# Reading a nanobody's interface with a bacterial acyltransferase domain

A tyrosine on one of the target's helices offers a binder both a ring to lean against and a hydroxyl for hydrogen bonding. The target is a bacterial acyltransferase domain-containing protein, and the binder is a nanobody.

Target sequence: GAQQLGMGRALLESCAAYRATFEEACGYFDELLDLPLRDVMFAEEGSEAAARLNETAYAQPALFTVEVALFRQLEQWGIAPDILLGHS

Starting nanobody: EVQLVESGGGLVQPGGSLRLSCTTSTSLFILYEMGWYRQAPGKQRELVASISFEGITNYADSMKGRFTISRDNARNTVFLEMNNLTTEDTAVYYCNAESIFGRRGDDDYWGQGTQVTVSS

The predicted pose of the binder on its target:
Amino acid sequence: GAQQLGMGRALLESCAAYRATFEEACGYFDELLDLPLRDVMFAEEGSEAAARLNETAYAQPALFTVEVALFRQLEQWGIAPDILLGHS
Amino acid sequence: EVQLVESGGGLVQPGGSLRLSCTTSTSLFILYEMGWYRQAPGKQRELVASISFEGITNYADSMKGRFTISRDNARNTVFLEMNNLTTEDTAVYYCNAESIFGRRGDDDYWGQGTQVTVSS
């Protein structure tokens, strides 16, 4: 929910590999979606845009975007990211 | 745009082995099912092996037991270990990347290919 998105916002602000990968993934998905993925993910709580995140068409890309960005950031930090993605 | 660069091809004697690799330019590598295809002169391109992000592999029947596909997600690289090669394995081998979301239709990404020649 909102706490998870707030944590992602902090990573975007402070983690270069996370941010670069997140932005690349958003660019990919925005060609497939009718609203920009970032706008849905960071929409104000209670808004119509925030509610779109409950739809599978947005939830799956959003989850995947966070996972791939985290994967690349953990690589930059020298942590073995395959463990984190192996259960999804 | 995803760019794929194959390497590791060459001339090898029957019974020999080669390891092909394919490196991608994208940070989004894990979004792609990776595959190796081959095309001999005058023949259609055929699947050799594919591997999902999770490591689930699929092999054409004639390659089972001789070829092994693997991927290194940290290095954005997919590999094909080819053992016990015969002259029938002579072909250009192509790396392929297909998005798991699938909406790009005929926009699979392909490498330029690497020649494998099995000859005594």

That tyrosine is target Tyr28; numbering runs sequentially along each chain, with no antibody scheme. The nanobody approaches mainly through its CDR1 and CDR3 loops. Each trial mutates the incumbent, the best binder so far. All structures and effects on binding are computed, not measured.

## Trial 1: Arginine in place of Ser27, lysine in place of Leu28

In CDR1, Ser27 makes a backbone hydrogen bond with target Arg72, and Leu28 rests against target Glu24, Ala25 and Val68. If you try both mutations, what do you anticipate?

Prediction: A decline, with no reliable pose. Charge may suit the leucine's niche poorly, though either mutation could be responsible.

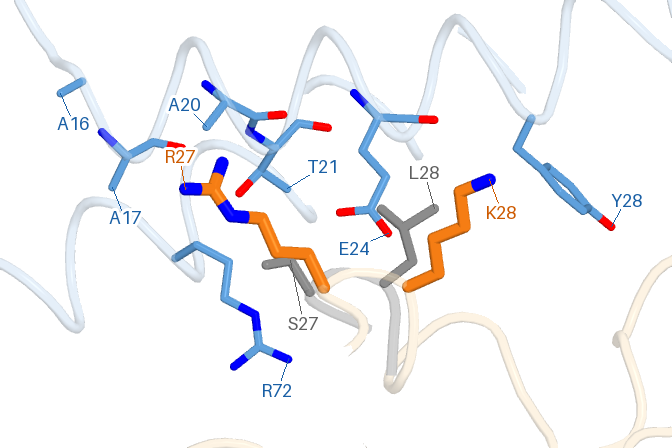
Arginine in place of Ser27 and lysine in place of Leu28, overlaid on the earlier pose, with old side chains gray, new ones orange and target residues, including Glu24 and Arg72, blue. Here and below, any dashes link polar atoms that lie close in one sampled model; the discussion ignores those that don't recur across predictions.

## Trial 2: Tryptophan in place of Phe29

Binder Phe29, in CDR1, only grazes target Arg72. Say we enlarge its ring: gain, loss, or no real change?

Prediction: Loss. The binder cannot be placed confidently. So faint a contact explains little; tryptophan may disturb the loop's shape.

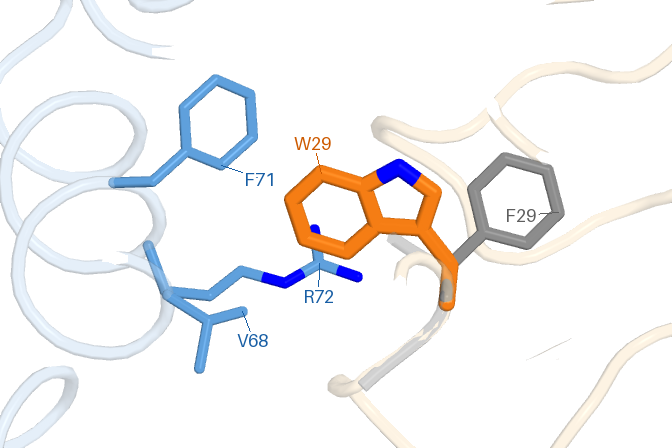
Tryptophan in place of binder Phe29, with target Val68, Phe71 and Arg72.

## Trial 3: Threonine in place of Ile100

Ile100, in CDR3, has no lasting target contact. Would the threonine variant improve on the incumbent?

Prediction: No, it is a lateral change, and the incumbent stays. Threonine also finds no partner, which may explain the tolerance. Elsewhere, binder Ser27 gains a hydrogen bond to target Glu24.

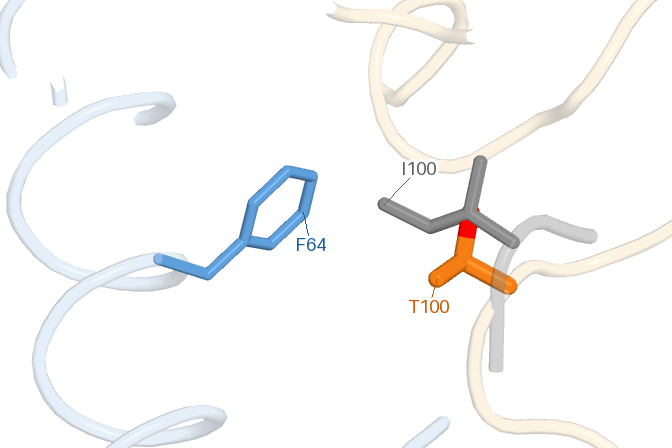
Threonine in place of Ile100, with target Phe64.

## Trial 4: Glutamine in place of Thr26, valine in place of Phe53

Thr26, in CDR1, hydrogen-bonds to target Glu24, while Phe53, in CDR2, lacks a steady partner. What do you expect from this pair?

Prediction: A decline, leaving the pose uncertain. Glutamine may be too long to preserve the bond, but its effect is not separated from valine's.

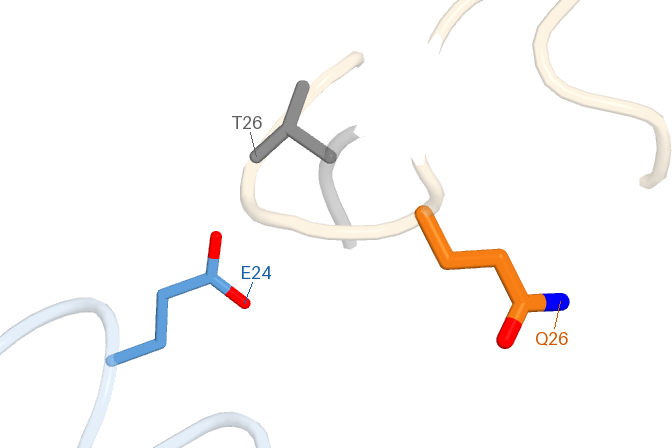
Glutamine in place of Thr26, overlaid on the earlier pose, with target Glu24.

## Trial 5: Isoleucine in place of Leu28, valine in place of Ile100

Leu28 meets target Glu24, Ala25 and Val68; Ile100 is unengaged. Say we make both mutations: gain, loss, or neither?

Prediction: No real change, so neither is kept. Ile28 retains those contacts and adds target Tyr28, while binder Leu31 reaches target Phe29. Similar hydrophobic side chains seem interchangeable here.

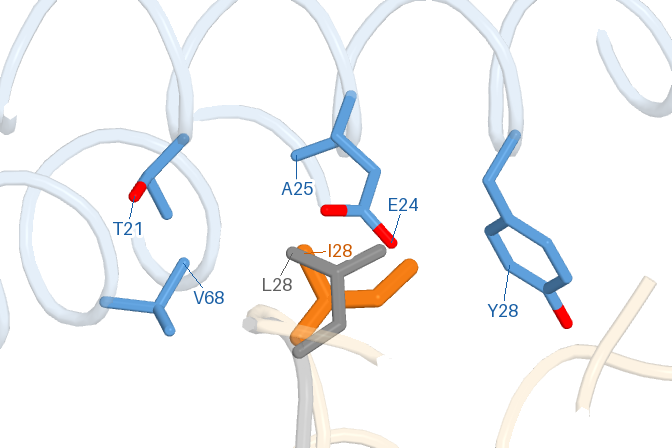
Isoleucine in place of Leu28, with target Glu24, Ala25, Tyr28 and Val68.

## Trial 6: Phenylalanine in place of Ile100, glutamine in place of Arg104

Neither original CDR3 residue holds a target contact. Would replacing them improve our hit?

Prediction: No, a setback, without a dependable pose. The contacts do not explain it; added bulk or lost positive charge might.

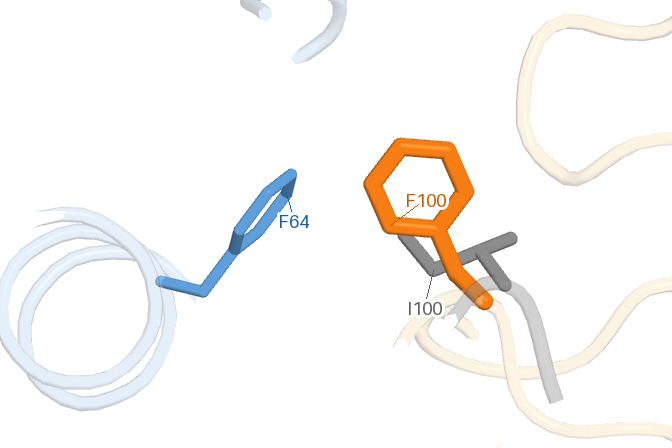
Phenylalanine in place of Ile100, with target Phe64.

## Trial 7: Leucine in place of Phe101, lysine in place of Arg104

Phe101, in CDR3, nestles among target Phe29, Pro61 and Phe64, while Arg104 has no regular partner. What outcome do you anticipate?

Prediction: A decline, with no clear placement. Since lysine preserves the charge, losing the aromatic ring is the likelier cause, though it is not tested alone.

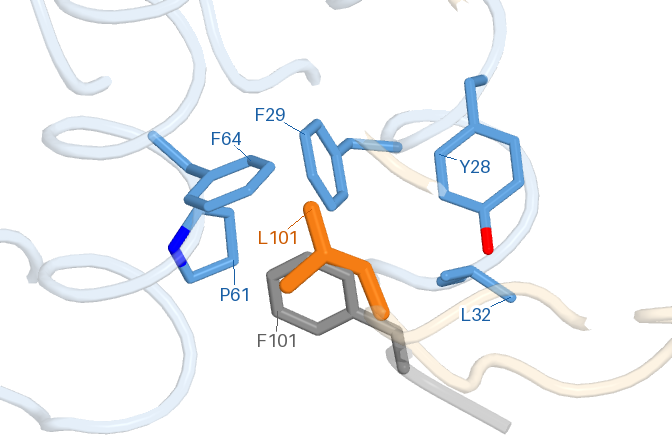
Leucine in place of Phe101, overlaid on the earlier pose, with target Phe29, Pro61 and Phe64.

## Trial 8: Serine in place of Ile56

Ile56, in CDR2, makes no sustained contact. Say we put serine there: gain, loss, or no real change?

Prediction: No real change, and isoleucine stays. The variant's pose is uncertain, however, so the apparent tolerance deserves caution.

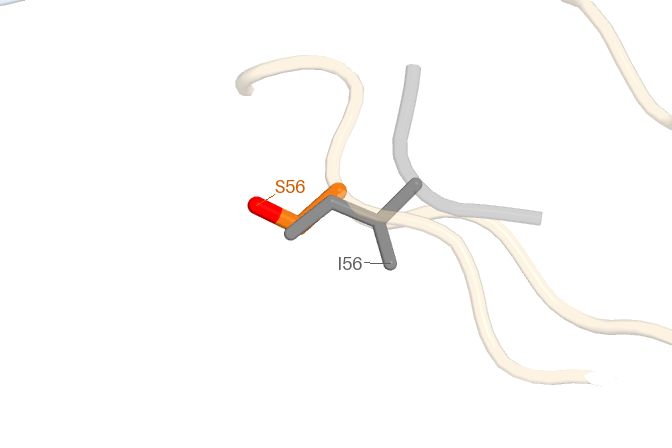
Serine in place of Ile56, with no target residue close enough to draw.

## Trial 9: Alanine in place of Phe53, proline in place of Ser99

Phe53 is unengaged, while Ser99, in CDR3, hydrogen-bonds to target Tyr28. Would this variant improve on the incumbent?

Prediction: Yes, an improvement, and both mutations carry forward. Ala53 brushes target Leu85, and Pro99 grazes target Tyr28, which now makes a backbone hydrogen bond with binder Phe101. Binder Leu31 gains contact with target Phe29, while Thr26 loses its bond to target Glu24. Proline may set CDR3 in a favorable shape, but alanine could contribute too.

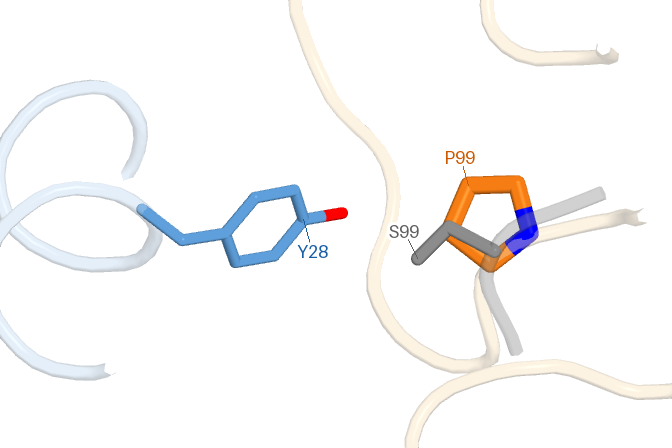
Proline in place of Ser99, with target Tyr28.

## Trial 10: Leucine in place of Ile30

In the incumbent's CDR1, Ile30 lies against target Val68 and Leu85. If you try its isomer, what do you expect?

Prediction: An improvement, and the new incumbent. Leu30 keeps both contacts and adds target Phe64 and Phe71, although binder Leu31 leaves target Phe29. Branching farther from the backbone probably fits this hydrophobic patch better.

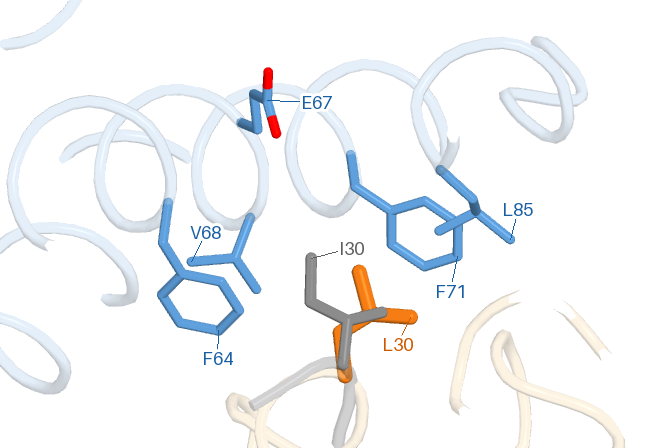
Leucine in place of Ile30, with target Phe64, Val68, Phe71 and Leu85.

## Trial 11: Glutamate in place of Leu31, glycine in place of Phe101

Leu31, in CDR1, touches target Tyr28 and Phe64. Phe101 contacts target Phe29, Gln60, Pro61 and Phe64, besides its backbone bond to Tyr28. Say we replace both: gain, loss, or neither?

Prediction: A large loss, with no trustworthy pose. Putting charge against aromatic rings and removing a well-packed side chain could each be costly.

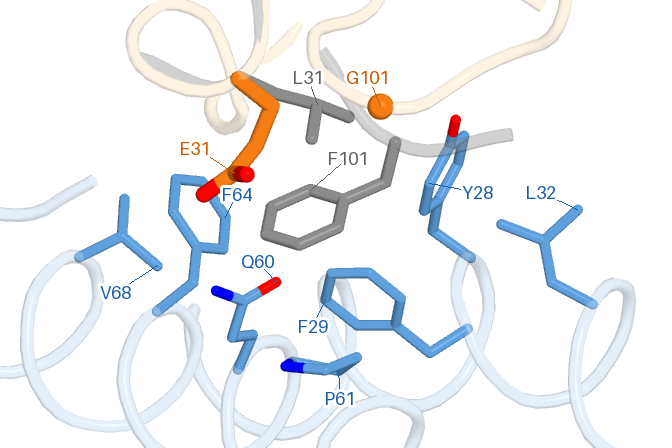
Glutamate in place of Leu31 and glycine in place of Phe101, overlaid on the earlier pose, with target Tyr28, Phe29, Pro61 and Phe64.

## Trial 12: Isoleucine in place of Leu28

Leu28 still sits against target Glu24, Ala25 and Val68. Would isoleucine alone improve our hit?

Prediction: No, a lateral change, so leucine stays. Ile28 keeps the same partners, suggesting an equivalent fit. Binder Ser27 gains hydrogen bonds with target Thr21 and Glu24, without evident benefit.

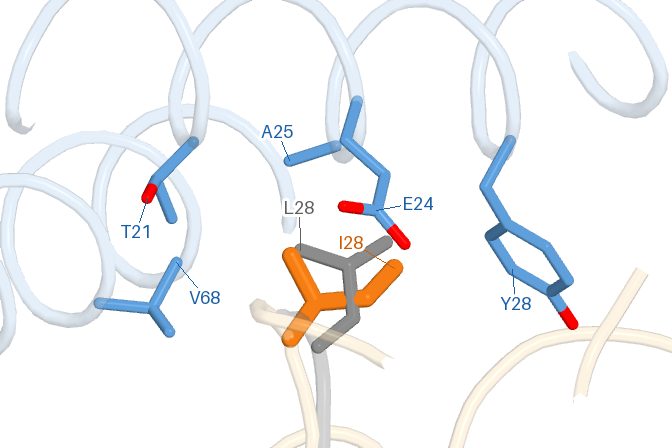
Isoleucine in place of Leu28, with target Thr21, Glu24, Ala25 and Val68.

## Trial 13: Serine in place of Ile56

Ile56 lacks a target partner in this incumbent too. What do you anticipate from serine now?

Prediction: Essentially no change, and the mutation is not kept. Ser56 is equally unengaged, so the position probably lies outside the interface.

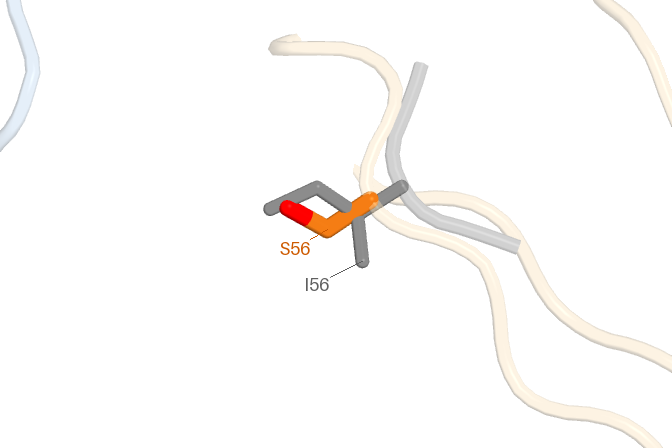
Serine in place of Ile56, with no target residue near enough to show.

## Trial 14: Arginine in place of Leu28

Leu28 occupies the niche formed by target Glu24, Ala25 and Val68. Say we introduce arginine: gain, loss, or no real change?

Prediction: A large loss, and no convincing pose emerges. Despite the nearby glutamate, the niche appears to need a compact hydrophobic side chain, consistent with the isoleucine and lysine trials.

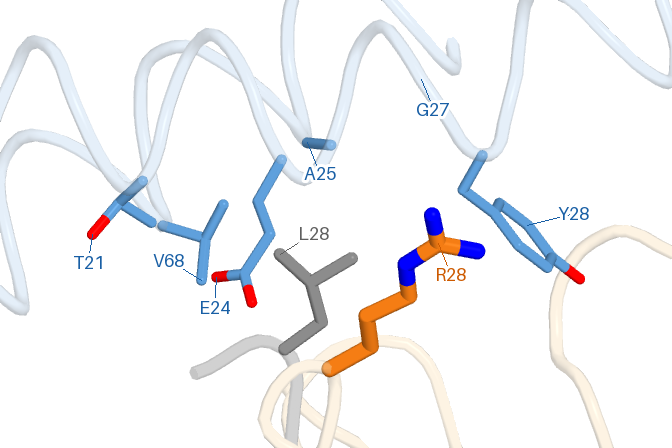
Arginine in place of Leu28, overlaid on the earlier pose, with target Glu24, Ala25 and Val68.

## Trial 15: Isoleucine in place of Glu33, proline in place of Gly102

Glu33, in CDR1, has no stable contact, and Gly102, in CDR3, skims target Leu32. Would this pair improve on the incumbent?

Prediction: Yes, an improvement, and both are kept. Ile33 remains unengaged, and Pro102 lightly touches target Tyr28 and Leu32. Binder Arg103 now lies against target Tyr28 and Glu31, forming a salt bridge with the latter. Proline may orient that arginine, or shedding a negative charge may suit this acidic surface.

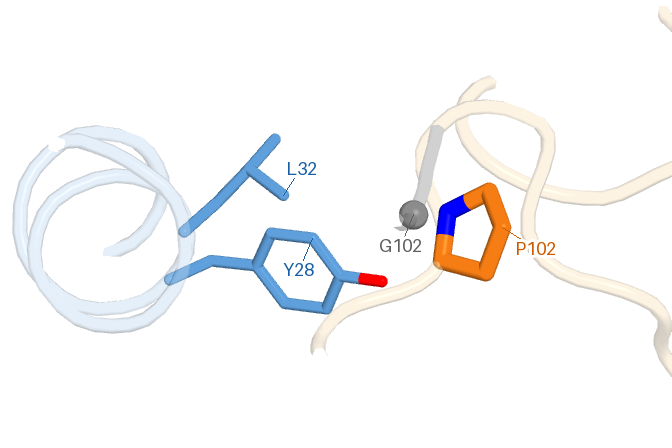
Proline in place of Gly102, with target Tyr28 and Leu32.

## Trial 16: Lysine in place of Pro102

Pro102 only brushes target Tyr28 and Leu32. If you try lysine, what do you expect?

Prediction: Essentially no change, so proline stays. Lysine grazes the same residues. The previous gain therefore seems not to require proline's ring; replacing glycine, or the mutation at position 33, may be what matters.

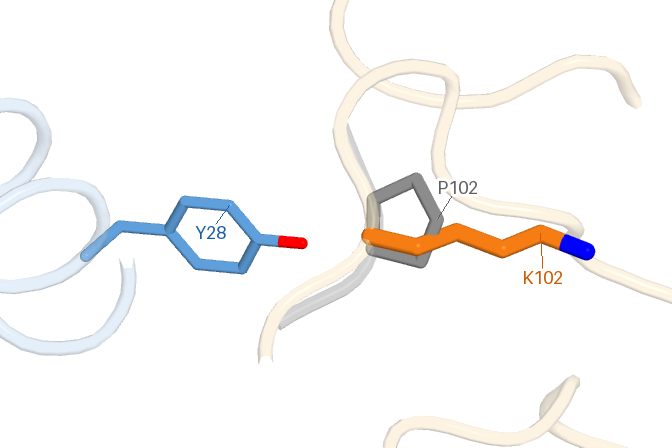
Lysine in place of Pro102, with target Tyr28.

## Trial 17: Proline in place of Gly105

Gly105, in CDR3, has no persistent target contact. Say we engineer in proline: gain, loss, or neither?

Prediction: Gain, and proline is kept. Pro105 makes no steady contact itself, but binder Arg104 forms a salt bridge with target Glu31. Binder Asp107 takes over from Asp106 in hydrogen-bonding to target Tyr28, and Thr26 regains its bond to target Glu24. A stiffer backbone probably positions the neighboring side chains better.

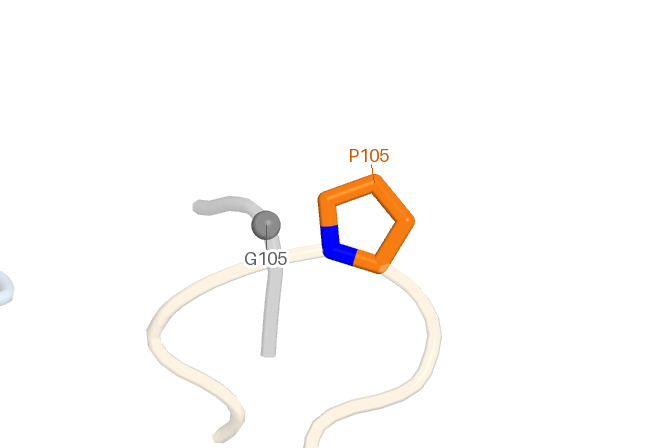
Proline in place of Gly105, with the old binder overlaid on the new pose and no target residue close enough to draw.

## What this target wants

The design from trial 17 is the overall best, with a confidently modelled interface and far better predicted binding than the start. Its new residues are Leu30, Ile33, Ala53, Pro99, Pro102 and Pro105.

Final nanobody: EVQLVESGGGLVQPGGSLRLSCTTSTSLFLLYIMGWYRQAPGKQRELVASISAEGITNYADSMKGRFTISRDNARNTVFLEMNNLTTEDTAVYYCNAEPIFPRRPDDDYWGQGTQVTVSS

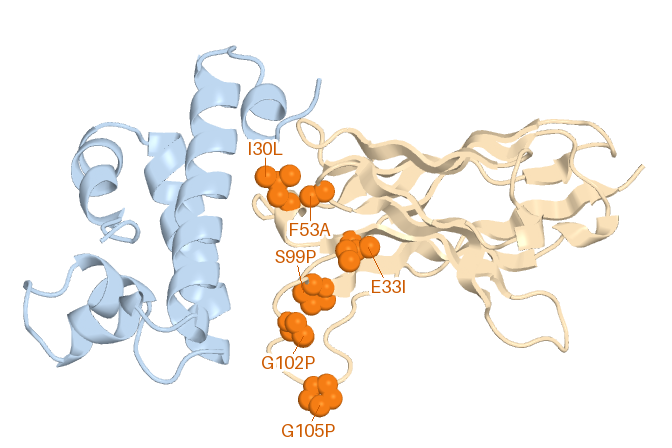
The final complex, with the target pale blue, the binder pale orange and side chains that differ from the start as orange spheres.

The predictions favor a hydrophobic center. In the binder, that means leucine or isoleucine at 28 against target Ala25 and Val68, and leucine at 30 against target Phe64, Val68, Phe71 and Leu85. They also favor keeping Leu31 and the aromatic Phe101 beside target Phe64, although these two are only mutated in pairs.

Around that center, the favored design is polar. Binder Thr26 hydrogen-bonds to target Glu24, while Ser27 and the framework's Asn73 and Asn76 hold target Arg72. Binder Arg103 and Arg104 pair with target Glu31, and Asp107 and the Phe101 backbone engage target Tyr28. A less flexible CDR3 appears helpful, most clearly with proline at 105.

The predictions argue against positive charge at binder position 28 and tryptophan at 29 and, less directly, against charge at 31 or losing the ring at 101. Serine at 56 and smaller residues at 100 appear tolerated but bring no expected gain.